# Side-chain substitutions in a nanobody designed against steroid Delta-isomerase

The target is bacterial steroid Delta-isomerase, an enzyme that shifts a double bond in ketosteroids.

Target sequence: MPDPVRMEAAVHEYVAAFADGSPERVAALFAEDATVEDPVGTPPHVGREAILVFYAESMKTGAKLTLEGPVRLTADHAVFPFSVHLHWEGSDKRVDVIDTFRFNENNQIIEMRAYFGPLNMHGFA

Starting nanobody (VHH) sequence: QVQLVESGGGLVQAGGSLRLSCAASGLTFEIYNMAWFRRAPGKEREFVAAIFSDNGMEYYADSVKGRFTISRDHAKNTVSLQMNSLRPEDTAVYYCAANTSPRGSVIAQIMNYEYWGQGTRVTVSA

The two are predicted to dock like this:
């Protein structure tokens, strides 16, 4: 079973990696064969190389993350609320998101799912 | 090789309507998401509207919401922009943009595009 202290630390590292604009730091959290579904309902990104590309492209927005509450932990999941902040076209944009991370026995993320839709996106409409 | 070709631009009086279309040419492909941007003389290019094929979600700039409607014809592999209640400030070159696969978050995909058309001119006279 993964270590809950390491699972919570991975969430904080994820947020910190966005603050630094480092997609490499994000990708390092994932297993080689991990998946990212962002948002849920879209085709997943499969494998660490695809995940690196996904976060590199995502970070081109200048997006920064703010945790909006405590990380929830199960035996192998971390679930957390956060907001995405960025500035685009002369105004601030915000997206309210919940992520889930599922971990393997080596404390690596094997499945990431992001929950949000158009009603959670503010400043775009 | 993906190429995007816009059509439907022209001269119209304020309060009028135009419908822009964008079609892919070259290699057969599925468009994952498509957007319309515009550039007025002397200004930066700005976002107008976007549509995603997998969830059907539509996103609009505040300046056009309620007046413009983006739509996709999946059978024809085209995306259209219905522009109603046009104003002189809508005068611009309108560009179609597209991605053929998900690249980055939905936010990044609304903001950044792999393929761009050459543009079609819309002039709205007072």
């Amino acid at each position: 079973m993964p270590d809950p202290v390491r699972m919570e630390a991975a969430v904080h590292e994820y947020v910190a990696a966005f603050a630094d604009g480092s997609p490499e730091r994000v990708a390092a959290l994932f297993a080689e064969d991990a998946t990212v579904e962002d948002p849920v309902g879209t085709p997943p990104h499969v494998g660490r190389e695809a995940i690196l590309v996904f976060y590199a492209e995502s970070m081109k927005t200048g997006a920064k993350l703010t945790l909006e509450g405590p990380v929830r932990l199960t035996a192998d999941h971390a679930v957390f609320p956060f907001s995405v902040h960025l500035h685009w076209e002369g105004s601030d944009k915000r997206v309210d998101v919940i992520d889930t991370f599922r971990f393997n026995e080596n404390n690596q993320i094997i499945e990431m799912r992001a929950y949000f839709g158009p009603l959670n996106m503010h400043g775009f409409a | 090789q993906v190429q995007l070709v816009e059509s439907g631009g022209g001269l119209v009086q304020a309060g009028g309507s135009l419908r822009l279309s964008c079609a892919a040419s070259g290699l057969t492909f599925e468009i994952y998401n498509m957007a319309w941007f515009r550039r007025a003389p002397g200004k930066e290019r700005e976002f107008v509207a976007a549509i995603f094929s997998d969830n059907g979600m539509e996103y609009y700039a505040d300046s056009v919401k309620g007046r413009f409607t983006i739509s996709r014809d999946h059978a024809k592999n085209t995306v259209s922009l219905q522009m109603n209640s046009l104003r002189p400030e809508d005068t611009a070159v309108y560009y179609c943009a597209a991605n053929t696969s998900p690249r980055g978050s939905v936010i990044a995909q609304i903001m950044n595009y792999e393929y761009w058309g050459q543009g079609t001119r819309v002039t709205v006279s007072a």

The site on the target combines helical residues (Phe54, Glu57, Ser58, Thr61, Pro118), strand residues (Leu86, Trp88, Val95) and loops (Pro39, Gly41 to Pro43, His45, Glu89, Phe116, Met121 to Ala125). Numbering is sequential along each chain and follows no antibody scheme.

All structures and outcomes are computed rather than measured, so every effect on binding is a prediction. Each variant carries script-chosen mutations in the binder and is made from, and compared with, the reference, meaning the best design so far. The initial reference is the starting nanobody, which cannot be placed reliably on the target.

## The CDR loops

Y59I/G104M, when compared with the reference, produces roughly equivalent predicted binding. The variant trades an aromatic ring in CDR2 for a branched aliphatic group and gives a CDR3 glycine a long side chain. Its placement remains uncertain, so no contacts can be assigned, and neither mutation is kept.

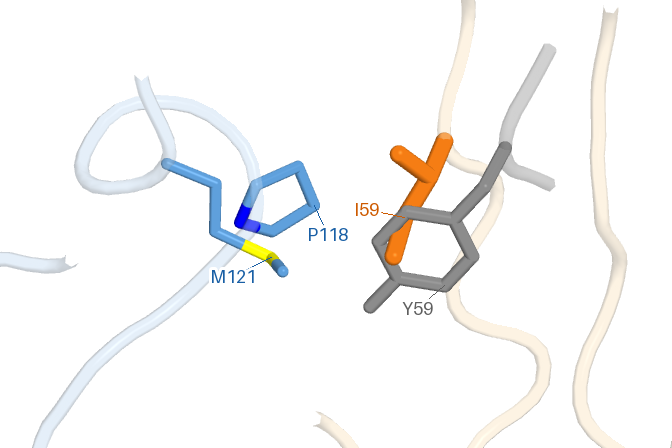
Y59I beside target Pro118 and Met121, with the old side chain gray, the new one orange and target residues blue, as in all close-ups. The close-ups each come from a single predicted structure, whose polar contacts are dashed; some don't hold up in repeat predictions, and the text doesn't count them.

Predicted affinity for the Y32N/Y59W variant stays about the same. A CDR1 tyrosine becomes a small amide and the CDR2 ring grows into an indole, still without a defined binding mode. Neither replacement of binder Tyr59 has helped in its pairing, and the reference is unchanged.

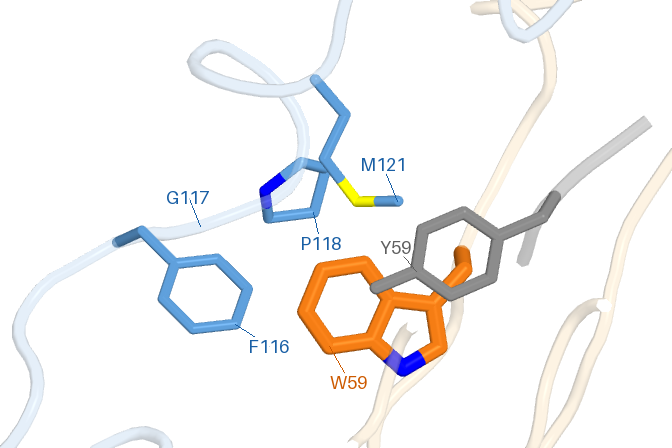
Y59W with target Phe116, Gly117, Pro118 and Met121.

With R103A/M111Y, binding to the target drops, per the model. CDR3 loses a positive charge and exchanges a flexible methionine for a rigid aromatic ring. Neither design has a dependable pose, so the loss cannot be traced to a contact or to one mutation.

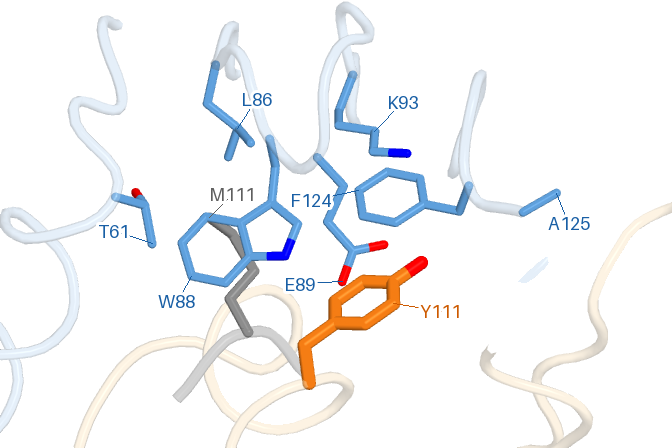
M111Y with target Thr61, Leu86, Trp88 and neighboring residues.

For R103E/I107L, the predicted direction of binding is downward. These CDR3 mutations reverse a charge and move the branch point of a hydrophobic side chain, and placement is again unresolved. This variant and the preceding one both remove binder Arg103, which suggests that the arginine is useful, although neither isolates it.

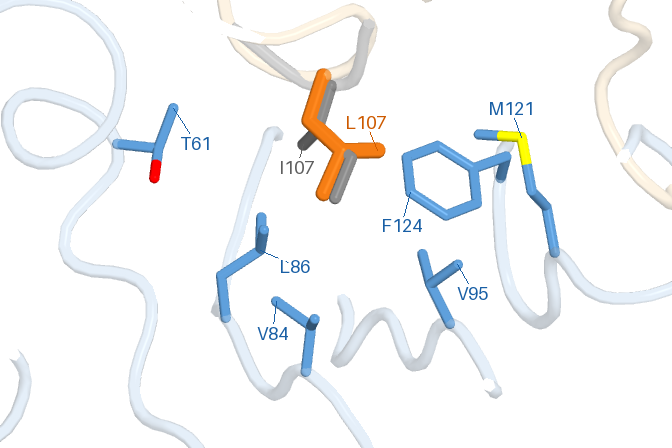
I107L with target Thr61, Val84, Leu86, Val95, Met121 and Phe124.

M57E in the binder is expected to lower affinity for the target. A nonpolar CDR2 side chain gives way to a carboxylate, which is costly to remove from water. The position may prefer an uncharged residue, but there are no reliable contacts to confirm this.

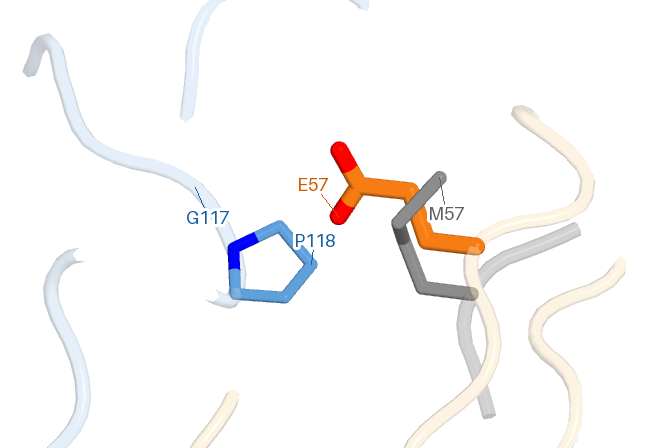
M57E beside target Gly117 and Pro118.

## CDR3 and CDR2 along the target's loops, helices and strands

Under P102R, the modeled interface becomes far stronger. Whereas the proline design has no settled position, Arg102 in CDR3 lies against target Pro43 and His45 and forms hydrogen bonds to the Pro43 backbone and to His45. Arginine suits such a loop, offering an aliphatic stem for the rings and hydrogen-bond donors at its tip. Removing proline may also free CDR3 to adopt a better shape. This variant becomes the reference.

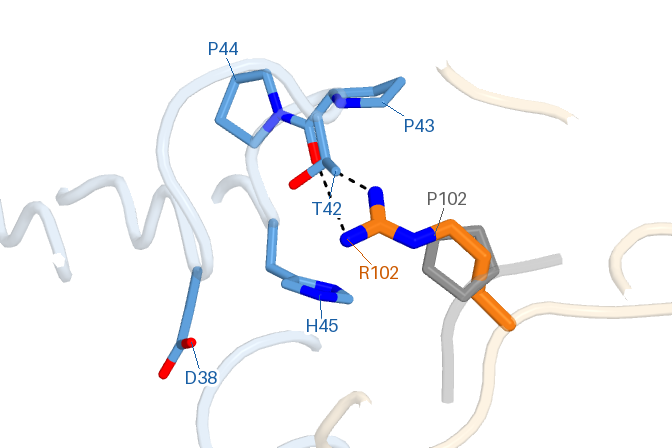
P102R with target Asp38, Thr42, Pro43, Pro44 and His45.

M111I, compared with the new reference, produces far looser predicted binding. Met111 in CDR3 rests against target Thr61, Leu86 and Trp88, while isoleucine keeps Thr61 and Trp88 but loses Leu86. A long, flexible chain probably fits this largely nonpolar patch better than a shorter one that branches near the backbone.

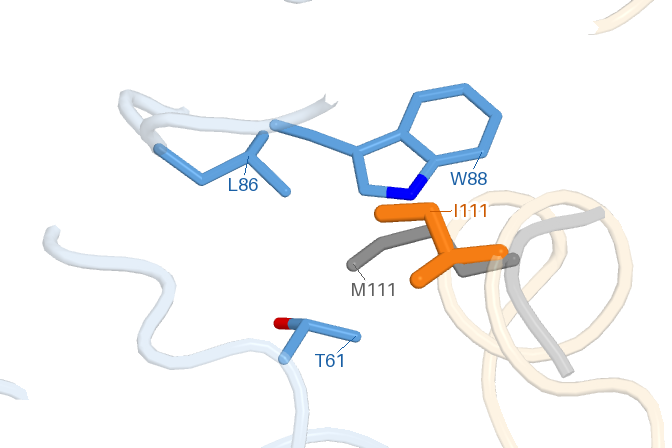
M111I with target Thr61, Leu86 and Trp88.

Predicted affinity for the D54F variant goes down sharply. Asp54 in CDR2 touches target Thr42 and Pro43, whereas phenylalanine meets only Thr42. Farther away, binder Asp62 loses its backbone-to-backbone hydrogen bond with target Phe124, suggesting that the bulky ring changes how the whole nanobody sits.

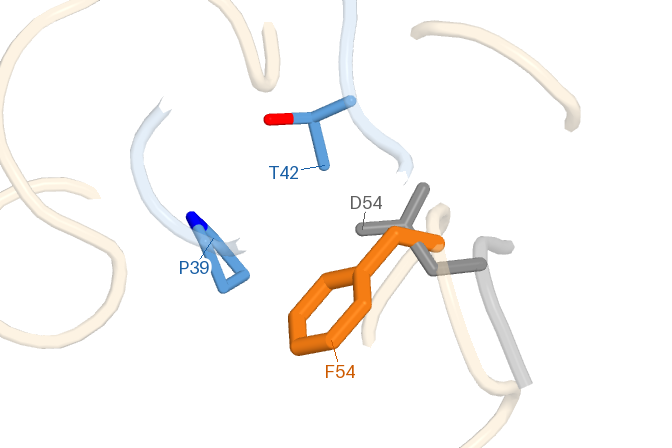
D54F with target Pro39 and Thr42, with the earlier binder superimposed on the variant's pose.

With D54F/M111I, modeled binding drops steeply. The local losses repeat those of the single mutations: binder position 54 gives up target Pro43, and position 111 gives up target Leu86. Neither mutation rescues the other, and the P102R design remains the reference.

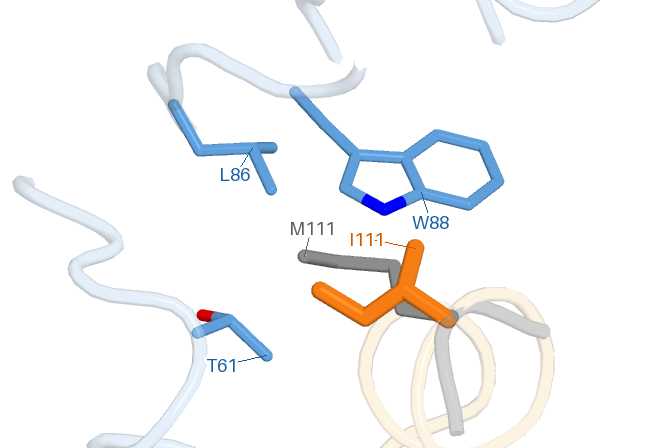
M111I in the D54F/M111I variant, with target Thr61, Leu86 and Trp88.

For S105H, the predicted direction of binding is strongly downward. Ser105 in CDR3 makes a backbone hydrogen bond to target Ser58, and with histidine the nanobody can no longer be placed with confidence. Because that bond uses the main chain, the likely difficulty is size: an imidazole ring may keep the loop from approaching the helix.

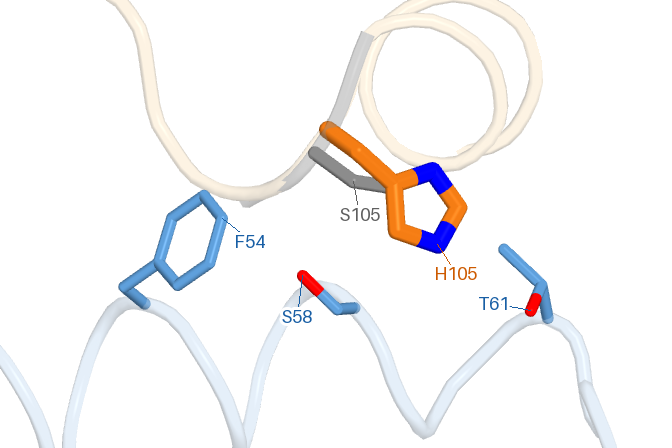
S105H with target Phe54, Ser58 and Thr61.

N33S/M57V in the binder is expected to raise affinity for the target. Position 33 in CDR1 makes no persistent target contact as either residue. In CDR2, Val57 preserves methionine's contact with target Pro118, so a compact nonpolar group appears sufficient against that ring. Binder Arg102 also gains a hydrogen bond to target Thr42, perhaps through a small adjustment of the loops. The two mutations cannot be credited separately, and both join P102R in the reference.

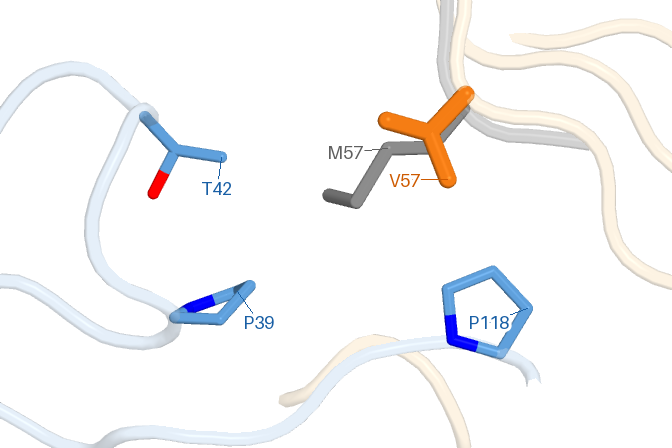
M57V with target Pro39, Thr42 and Pro118.

Under R102T, the interface is predicted to become far weaker. Arginine hydrogen-bonds to target Thr42, His45 and the Pro43 backbone and lies along Pro43 and His45, whereas threonine only grazes His45, presumably for lack of reach. The effects spread: binder Asp54 leaves target Thr42, binder Ile107 leaves target Leu86, and the backbone bond between binder Asp62 and target Phe124 disappears. A new contact between binder Ser105 and target Phe54 does not compensate.

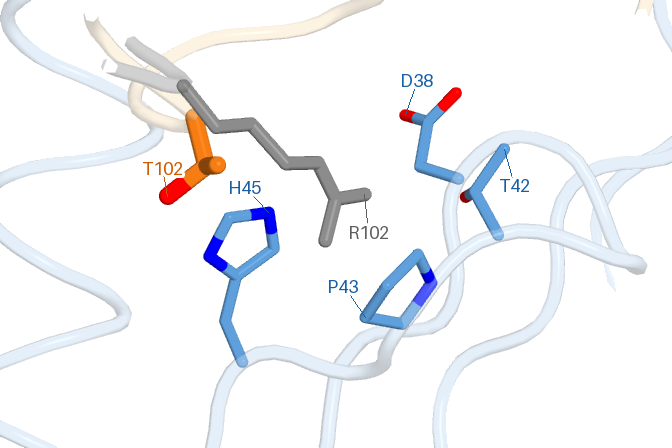
R102T with target Asp38, Thr42, Pro43 and His45.

M111D, when compared with the reference, produces far looser predicted binding. Methionine's seat on target Thr61, Leu86 and Trp88 gives way to a complex with no dependable arrangement. Aspartate is short and charged, and probably can neither fill this patch nor tolerate burial against it.

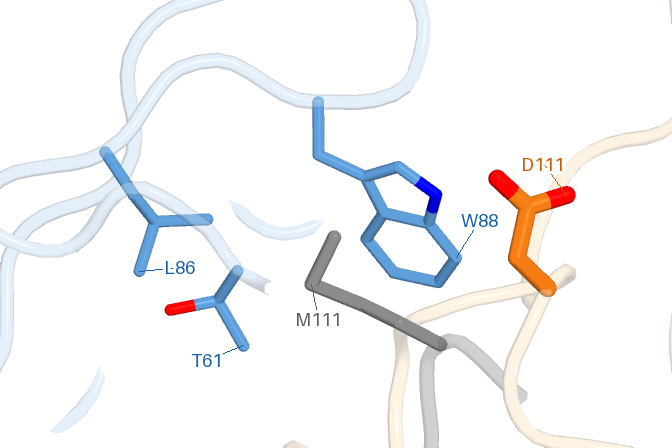
M111D with target Thr61, Leu86 and Trp88, with the variant superimposed on the reference pose.

Predicted affinity for the V57R/M111V variant goes down by a wide margin. In the reference, binder Val57 covers target Pro118 and binder Met111 meets target Thr61, Leu86 and Trp88, but the variant's placement is too uncertain to assign contacts. Either mutation could be responsible, since a charge at 57 and a short branched residue at 111 have each been unfavorable alone.

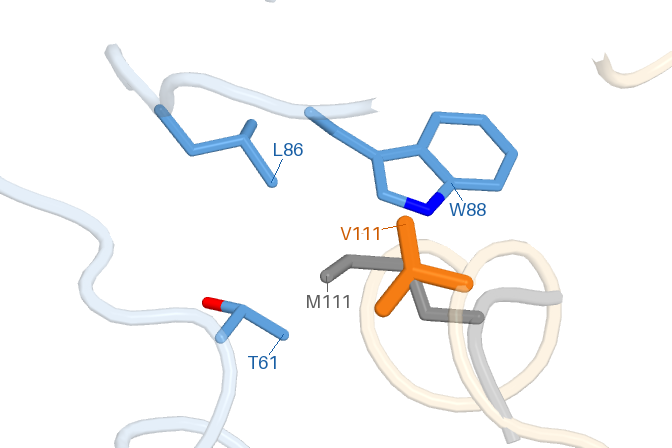
M111V with target Thr61, Leu86 and Trp88.

## CDR1 and the surfaces around target Thr42 and Leu86

With Y32N, binding to the target rises, per the model. Neither tyrosine nor asparagine at this CDR1 position touches the target consistently, and binder Arg102 loses both its hydrogen bond to target Thr42 and its packing against His45. The contacts therefore do not explain the gain, although an effect on loop shape is possible. The same mutation brought no gain alongside Y59W in the starting design, so its value appears to depend on context. Y32N is carried into the reference.

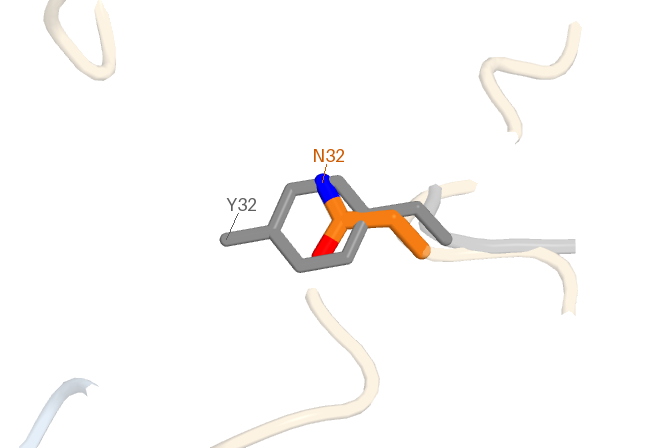
Y32N, with no target residue near enough to be drawn.

For E58T/M111I, the computed direction of binding is steeply downward. Position 58 in CDR2 only brushes target Pro118 as either residue, while Ile111 again lacks methionine's contact with target Leu86. Binder Asp54 also parts from target Thr42, and binder Ser105 picks up target Phe54. Given its earlier effect alone, M111I could account for the decline, leaving the contribution of E58T unknown.

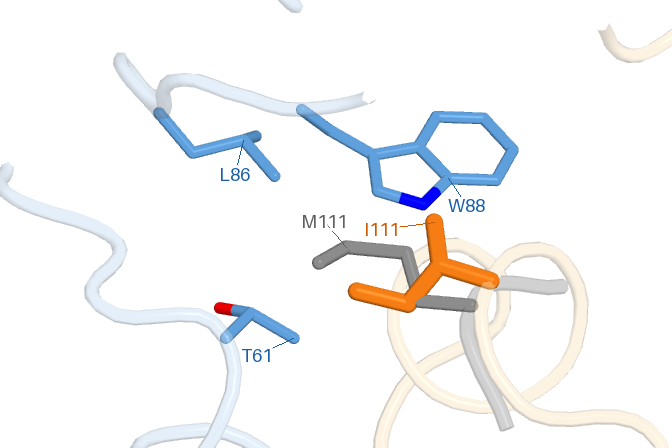
M111I in the E58T/M111I variant, with target Thr61, Leu86 and Trp88.

D54F/M111I, made in the current reference, is expected to lower affinity greatly. This time the binder's new phenylalanine retains both target Thr42 and Pro43, yet Ile111 still misses target Leu86. Binder Val106 loses target Phe116, while binder Ser105 gains target Phe54. Preserving the local CDR2 contacts is apparently not enough to make this pair tolerable.

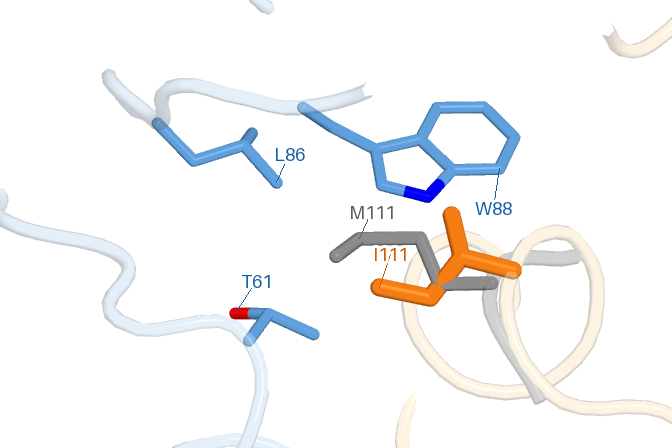
M111I, again paired with D54F, beside target Thr61, Leu86 and Trp88.

Under I107L/M111I, the modeled interface becomes weaker. Ile107 in CDR3 nestles among target Leu86, Val95, Met121 and Phe124, of which leucine keeps only Leu86 and Phe124. Here Ile111 retains target Thr61, Leu86 and Trp88, so contact with Leu86 does not by itself secure a good fit. In the binder's framework, Phe37 and Phe47 both leave target Trp88, and Phe47 loses its backbone hydrogen bond to target Glu89. Binder Phe47 instead meets target Phe124, and binder Asn55 meets target Thr42. Together, two conservative mutations seem to shift the nanobody on its site, and neither is kept.

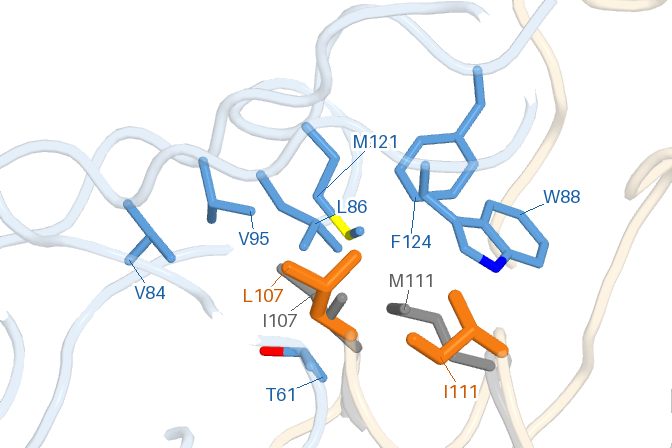
I107L/M111I with target Thr61, Val84, Leu86, Trp88, Val95, Met121 and Phe124.

## The interface as a whole

The best design overall carries Y32N/N33S/M57V/P102R. It is predicted to bind far better than the starting nanobody, and its interface is modeled with confidence.

Final sequence: QVQLVESGGGLVQAGGSLRLSCAASGLTFEINSMAWFRRAPGKEREFVAAIFSDNGVEYYADSVKGRFTISRDHAKNTVSLQMNSLRPEDTAVYYCAANTSRRGSVIAQIMNYEYWGQGTRVTVSA

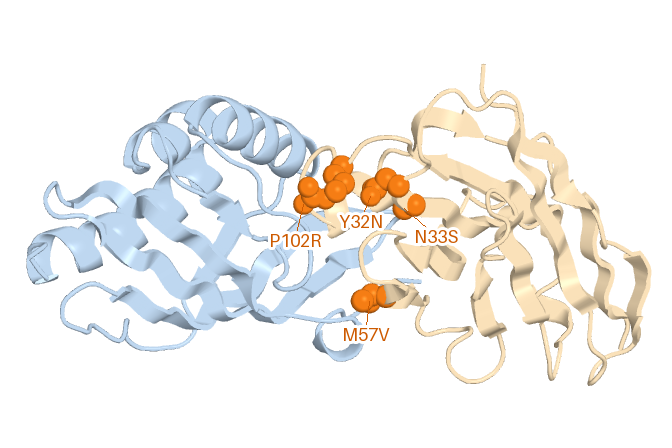
The whole final complex, with the target pale blue, the binder pale orange and the side chains that differ from the start as orange spheres.

The predictions favor a binder that covers the target's nonpolar strand surface with closely fitted CDR3 side chains. Binder Met111 spans target Thr61, Leu86 and Trp88, and binder Ile107 sits among target Leu86, Val95, Met121 and Phe124. Binder Ile110 and the framework residues Phe37 and Phe47 gather around target Trp88, with a backbone hydrogen bond from Phe47 to target Glu89. Methionine at 111 is the best-supported preference, since every variant that replaces it fares worse. The case for isoleucine at 107 rests only on paired mutations.

At the target's Thr42 to His45 loop, the predictions favor a long arginine at binder position 102 and a small aspartate at 54. In the final model both lie against target Pro43, and Asp54 also touches Thr42. The arginine's hydrogen bonds vary among the favored designs, so its reach may matter more than any one bond. Nearby, binder Val106 meets target Pro39 and Phe116, binder Arg103 leans on target Glu57, and the small binder Ser105 makes its backbone bond to target Ser58.

Toward the target's C-terminus, binder Val57 and Tyr59 cover target Pro118, with Tyr59 extending to Met121. Binder Ala61 touches target Ala125, and binder Asp62 hydrogen-bonds to the backbone of target Gly123 and Phe124. Away from direct contact, the favored CDR1 has Asn32 and Ser33, the latter tested only together with Val57.

The predictions thus favor keeping a flexible nonpolar chain at binder position 111, arginine at 102, small residues at 54 and 105, and an uncharged residue at 57. They argue against branching or a negative charge at 111, a short side chain at 102, bulky rings at 54 or 105, and charge at 57.